# A nanobody against a YggL family protein, substitution by substitution

The starting design is a nanobody that lays its CDR loops across helices and strands of a YggL family protein from Betaproteobacteria.

Target sequence: MPLPANKQRSRRQRKKMHIGEFQELGFEYEVTPAAELAPQEQEVLMEKFLEEIILPRGLMLGGWLNDGFVSAFPRGSATEEDRQAVEAWLKAHVNGAQVKLSALKDAWYVED

Starting design: DVQLVESGGGLVQPGGSLRLSCAASGRTSSVYSMGWFRQAPGKEREFIGAINLRLGIAYYALSEYGRFTISRDNSKNTLYLQMNSLRPEDTAVYYCAASNRYAFLRDSWFDYWGQGTLVTVSS

Backbone model:
Amino acid sequence: MPLPANKQRSRRQRKKMHIGEFQELGFEYEVTPAAELAPQEQEVLMEKFLEEIILPRGLMLGGWLNDGFVSAFPRGSATEEDRQAVEAWLKAHVNGAQVKLSALKDAWYVED
Amino acid sequence: DVQLVESGGGLVQPGGSLRLSCAASGRTSSVYSMGWFRQAPGKEREFIGAINLRLGIAYYALSEYGRFTISRDNSKNTLYLQMNSLRPEDTAVYYCAASNRYAFLRDSWFDYWGQGTLVTVSS
């Protein structure tokens, strides 16, 4: 069967569902520190992460220092520039860490 | 070590309002996020919104159009969901969730779940 969903949905429905022209993108990160960090060190880094790069760029995250998902806040898409800035921040602040980021991908409908 | 108990569900007419409560107990000092989800019969669990407890910032699913508001009573470890302009399609079991991480959007980021409270919107 052809893909009738987009043709059969109004603009209002597509906006509600975050599909088509209203798709919102984000990205995943994984951080492997060179040495295990104490829980309080992780809390301090997470607060800095939010305050220094995530919130000022109009982003929000779910997860923790070791892995998470970043998307735009309160709406919209994260950009490639955002992805690169987050990567640079993590590499600079988690000494000796291996940092991996995903490509931009759908924030609402995830594939496991 | 964190227990969540929802209350305030019930039968309400279309266009009505309802406030749900979620009481948190146990090791709540390590909770960084709380949120609301719902599940209608035969459907997948749907994200409503969440609050970052350290920053006091709430994030909502766009589909709610400002009809729903999340708030917290700082003195009681209680999260609220204010629901206005209710519609029959809002009929669902509403779940409170909490996380030891920053969490929003995805149910997989939430570590603790309440039992749910049923909301029925019908004439």

Every structure and outcome here is a computed view of the interface, with nothing measured at the bench. Numbering is sequential along each chain and follows no antibody scheme.

From CDR1 and CDR2, the binder's Y32, R54 and L55 meet the target's helical residues E43, E47 and L50, respectively, while its I57 and Y59 lean on target F73. CDR3 runs along the target from M60 to W64 and reaches its F69 and W108. Each variant is compared with the working design, the best one so far.

## R106->G

The binder's R106, in CDR3, rests against target F69. Once it becomes glycine, the predicted interaction is undermined. The variant has no reliable placement to inspect, but glycine probably both gives up the packing and loosens the loop.

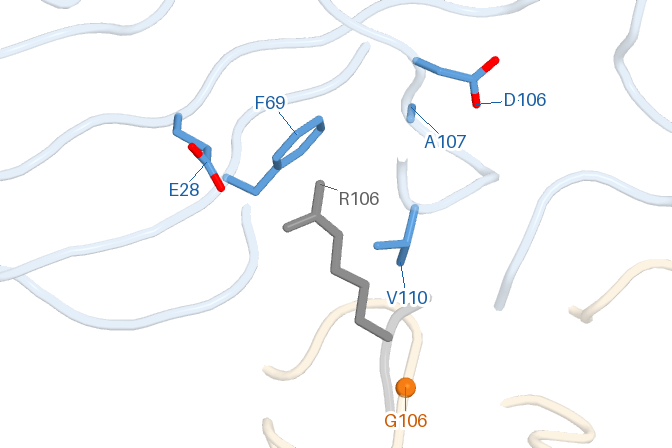
R106->G near target E28, F69 and D106, with the old side chain gray, the new residue orange and target residues blue. Each close-up shows one of several predicted models, with close polar atoms joined by dashes; the text counts only contacts that most of the models share.

## Y59->K

In CDR2, Y59 lies against target F73. Our model estimates that lysine here leaves binding about the same. K59 keeps that contact and adds target M60, so its long aliphatic stem may stand in for the ring. The working design retains tyrosine.

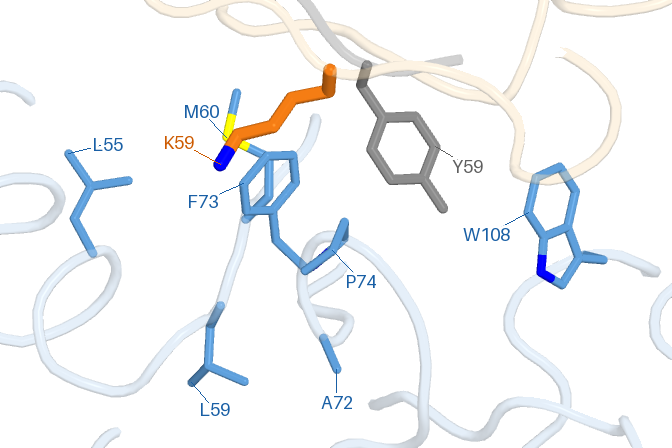
Y59->K with target M60, F73 and W108.

## Y59->W

The same tyrosine beside target F73 now becomes a larger aromatic. Y59->W is predicted to be neutral for binding and is not kept. W59 touches target M60 and F73, and binder W109 picks up target F69. Position 59 seems tolerant, with extra contact buying little.

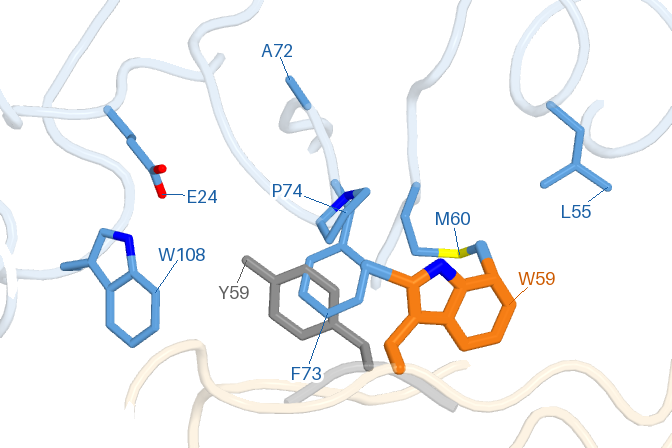
Y59->W with target M60, F73 and P74.

## R101->K

The binder's R101 lies over target G63 and W64, and lysine conserves its charge. The modelled interaction between the target and this variant is essentially unaffected. K101 holds on to G63 but loses W64, which suggests that this particular contact is dispensable. Arginine stays.

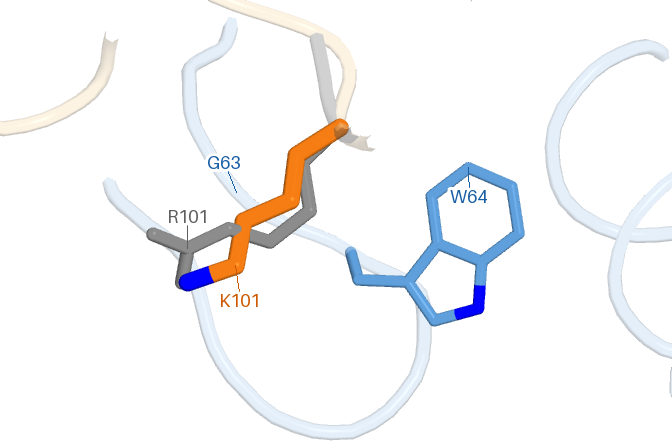
R101->K beside target G63 and W64.

## Y102->D

Y102 of CDR3 sits among target M46, L50, L61 and W64, its backbone hydrogen-bonded to that of target G63. With aspartate in its place, the predicted interaction is severely undermined. No dependable complex emerges. A short, charged side chain is probably costly to bury among these hydrophobic residues.

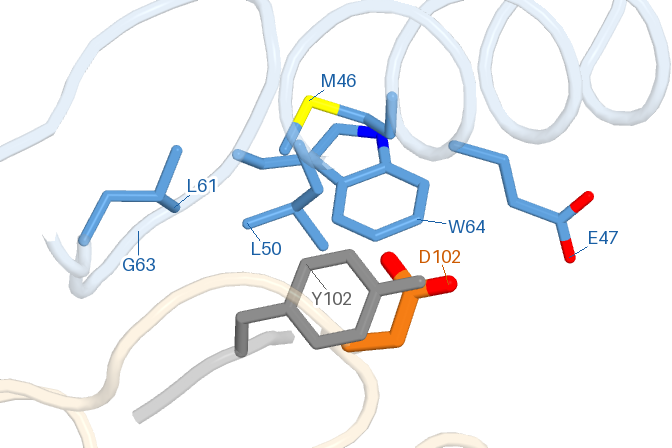
Y102->D laid onto the earlier design's pose, among target M46, L50, L61 and W64.

## Y102->G

Glycine takes the side chain out of that same hydrophobic pocket without introducing a charge. Our model estimates that this greatly diminishes binding, and it cannot place the binder with confidence. Charge alone therefore seems not to explain the aspartate result, since simply losing the tyrosine is costly.

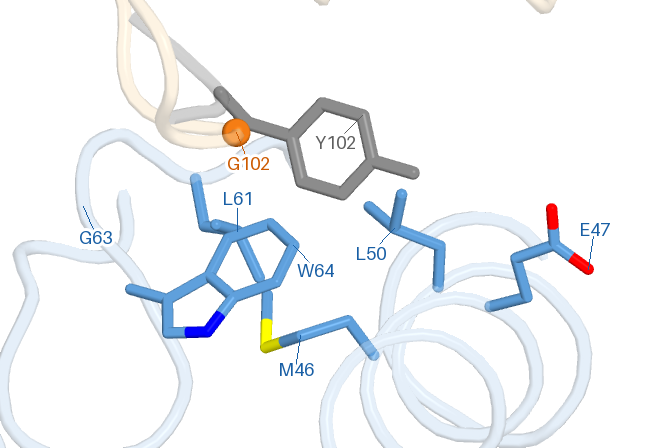
Y102->G overlaid on the earlier design's pose, with target M46, L50, G63 and W64.

## Y102->W

Tryptophan offers a bigger ring system where Y102 meets target M46, L50, L61 and W64. The substitution is predicted to be strongly unfavorable for binding. Its contacts are uncertain, but the indole may be the wrong size or shape to fit while the backbone stays paired with target G63.

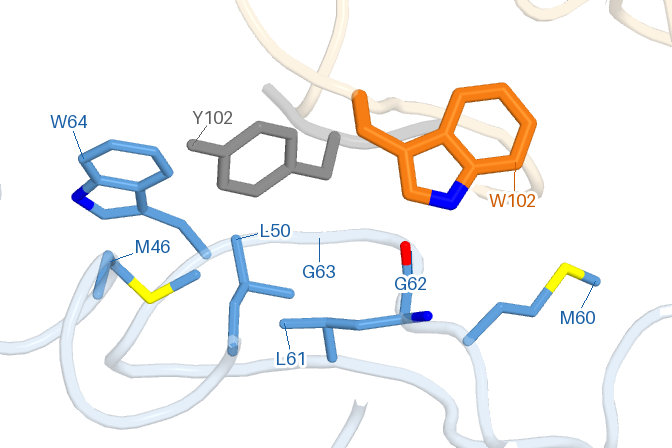
Y102->W among target M46, L50, L61 and W64.

## N100->G

The binder's N100 only grazes target W64. The computed interaction between the target and the N100->G variant suffers, and no trustworthy arrangement results. So light a contact does not explain the loss. Asparagine may help shape CDR3, or glycine may make the loop too flexible.

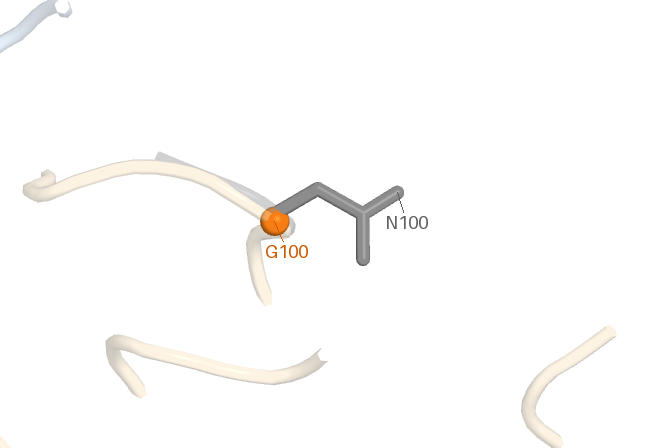
N100->G, with no target residue close enough to be drawn.

## F104->H

F104 of CDR3 covers the target strand at M60, L61 and G62. Once histidine replaces it, the predicted interaction is preserved at about the level of the working design. H104 packs against M60 and L61, loses G62 and hydrogen-bonds to the L61 backbone. Another flat ring apparently makes an even trade, and phenylalanine stays.

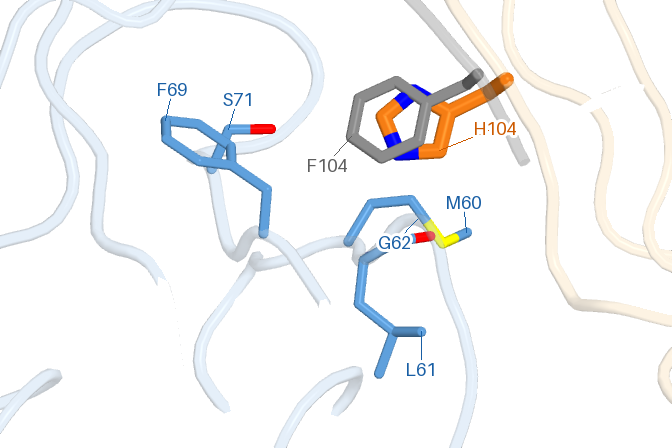
F104->H over target M60, L61 and G62.

## R106->I

Isoleucine puts a branched hydrocarbon where binder R106 meets target F69. Our model estimates that this diminishes binding, and the docking becomes uncertain. Taken with the glycine result, this suggests a need for arginine's reach or polar head that hydrophobic bulk does not meet.

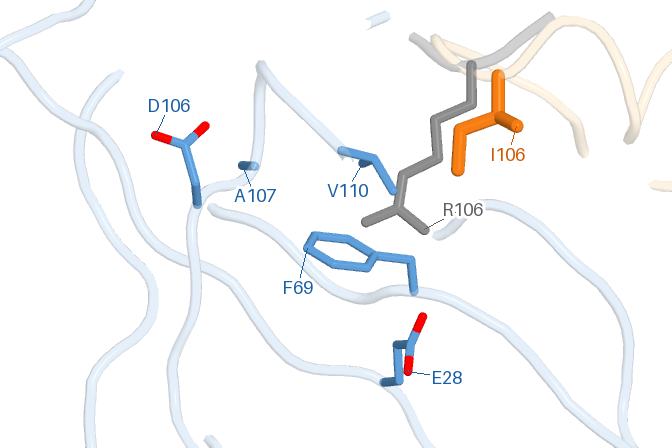
R106->I near target E28, F69 and A107.

## F104->I

Here the binder's ring over target M60, L61 and G62 gives way to an aliphatic side chain. F104->I is predicted to be unfavorable for binding, with no well-defined complex. Since histidine is tolerated, a flat shape probably matters more on this strand than hydrophobicity.

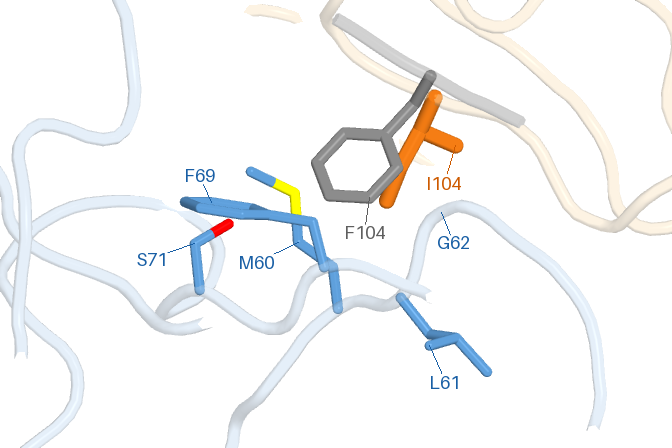
F104->I with target M60, L61, G62 and F69.

## Y102->T

Threonine brings a small side chain with a hydroxyl to the binder position enclosed by target M46, L50, L61 and W64. The modelled interaction suffers, though less than with the earlier substitutions here. Threonine presumably cannot fill the pocket. Without a reliable structure, the milder penalty remains unexplained.

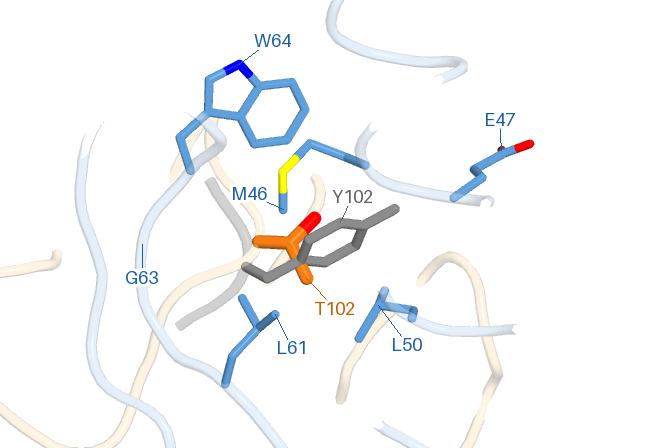
Y102->T laid onto the earlier design's pose, beside target M46, L50, L61 and W64.

## Y102->F

Phenylalanine keeps the ring that Y102 sets into the target's pocket and removes only the hydroxyl. Once this substitution is made, the predicted interaction is badly undermined, and the binder finds no convincing position. The hydroxyl appears to matter, but the contacts do not say why: tyrosine's hydrogen bond to target G63 uses backbone atoms, which phenylalanine shares.

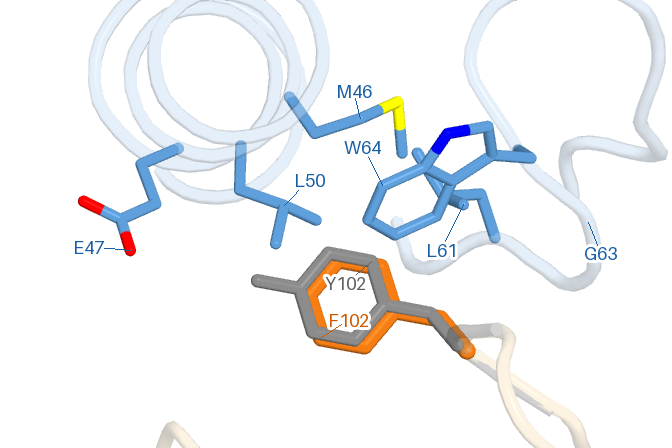
Y102->F among target M46, E47, L50 and W64.

## L55->F

The binder's L55, in CDR2, touches L50 on the target's helical surface. Our model estimates that phenylalanine here boosts binding. F55 keeps that contact and extends to target E51 and the target's own L55, so the broader ring likely covers surface that leucine leaves open. This variant becomes the working design.

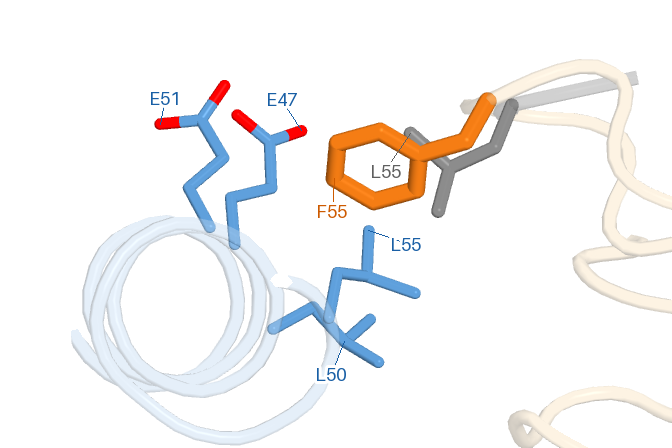
Binder L55->F against target E47, L50, E51 and L55.

## Y32->L

Y32 of CDR1 hydrogen-bonds to target E43 and packs against both it and target W64. Y32->L is predicted to be highly unfavorable for binding. The new contacts cannot be read with confidence, but leucine offers neither a hydroxyl for the glutamate nor a ring for the tryptophan, and either loss could contribute.

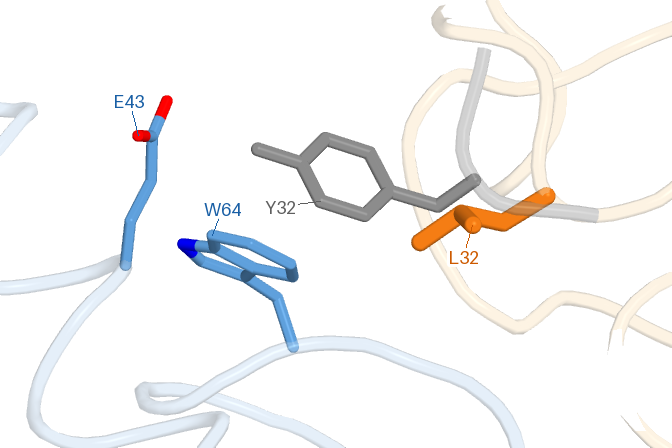
Y32->L beside target E43 and W64.

## A103->S

The binder's A103 just brushes target L61 and G62, and serine adds a hydroxyl there. The computed interaction between the target and this variant suffers greatly. S103 makes the same faint contacts, while a salt bridge that the working design has between binder R106 and target E28 disappears. These changes hardly explain so large an effect. Perhaps the hydroxyl lacks a partner or disturbs the loop.

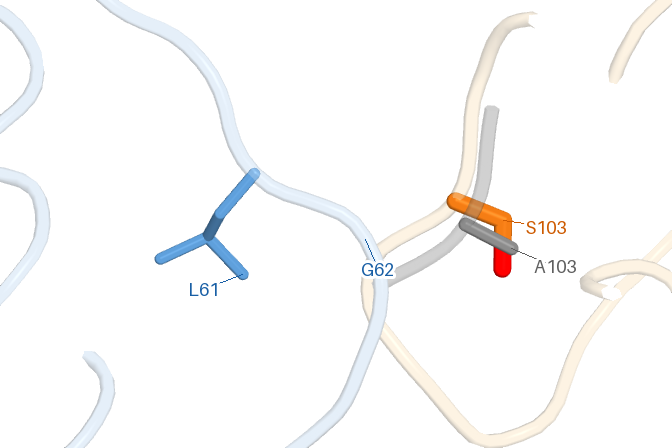
A103->S next to target L61 and G62.

## W109->T

The binder's W109 lies on target G62, G63 and G68. Once it is cut down to threonine, the predicted interaction is strengthened, and the substitution joins F55 in the working design.

T109 has no consistent contact with the target. Elsewhere, binder N52 gains target M60, binder L62 gains target W108, and binder F104 trades target G62 for F73. Removing the bulky indole may let the nanobody settle differently. The bridge from binder R106 to target E28 is lost here too, so its loss alone is unlikely to explain the A103->S result.

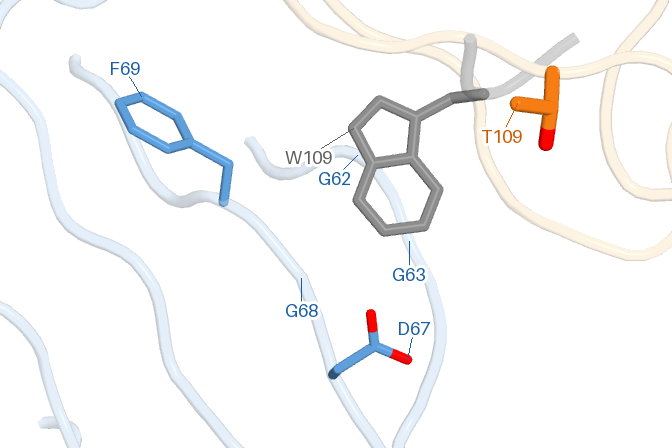
W109->T near target G62, G63, G68 and F69.

## R106->L

Binder R106 now packs against target F69 and A107 and hydrogen-bonds to the backbone of target D106, close to the like charge of target K105. Our model estimates that leucine here sharply diminishes binding, leaving the complex ill defined. Any relief from repulsion seems outweighed by the loss of arginine's reach and hydrogen bonding, in keeping with the glycine and isoleucine variants.

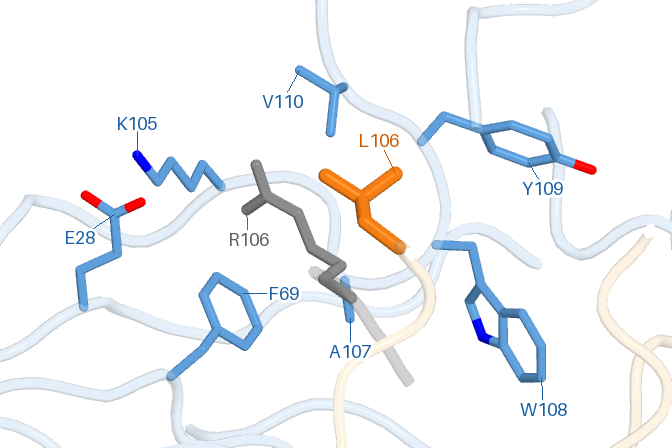
R106->L superposed on the earlier design's pose, with target E28, F69, K105 and A107.

## F104->I alongside F55 and T109

Isoleucine is tried again now that binder F104 contacts target M60, L61 and F73. In this setting it is predicted to be strongly unfavorable for binding, and no credible placement results. As before, a branched side chain probably cannot lie along the strand as a ring does.

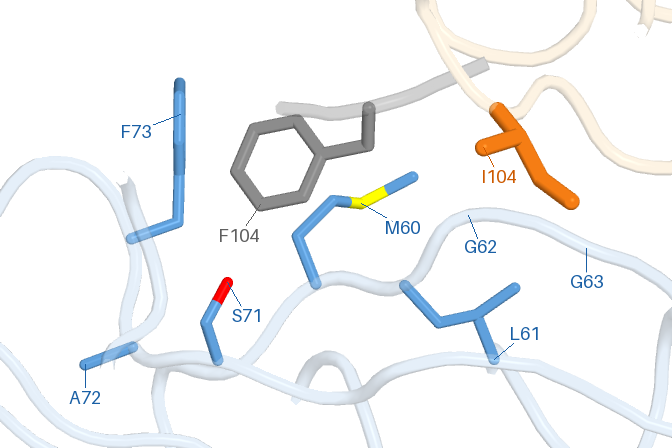
F104->I laid onto the earlier design's pose, with target M60, L61 and F73.

## The design with L55->F and W109->T

The best design overall carries L55->F and W109->T. It is predicted to bind far better than the start, although its modelled interface is only moderately confident.

Final design: DVQLVESGGGLVQPGGSLRLSCAASGRTSSVYSMGWFRQAPGKEREFIGAINLRFGIAYYALSEYGRFTISRDNSKNTLYLQMNSLRPEDTAVYYCAASNRYAFLRDSTFDYWGQGTLVTVSS

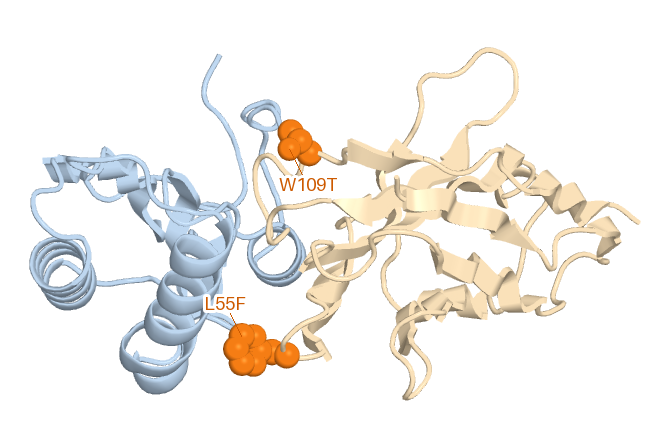
The whole final complex, with the target pale blue, the binder pale orange and the side chains from L55->F and W109->T as orange spheres.

In this complex, binder R54 forms salt bridges with target E47 and E51, and binder R101 with target D67. The framework's L62 nestles among target M1, H18, W108 and Y109.

## What this target wants from a binder

The predictions favor an aromatic core with specific shapes. Binder position 102 wants tyrosine in the pocket formed by target M46, L50, L61 and W64, where even phenylalanine fares much worse. Position 32 favors tyrosine over leucine against target E43 and W64. Position 104 wants a flat ring, phenylalanine or histidine, over target M60 and L61, and position 55 prefers phenylalanine to leucine on the helical surface.

Around that core, the predictions favor arginine at binder position 106, asparagine at 100, alanine at 103 and threonine over tryptophan at 109. There is more freedom at 59, which accepts lysine or tryptophan, and at 101, which accepts lysine.

They argue against glycine at 100 or 106, aliphatic replacements at 32, 104 or 106, and serine at 103. They also caution against judging a residue by its contacts alone: the lightly touching N100 and A103 are worth keeping, while the binder's well-packed W109 is better replaced.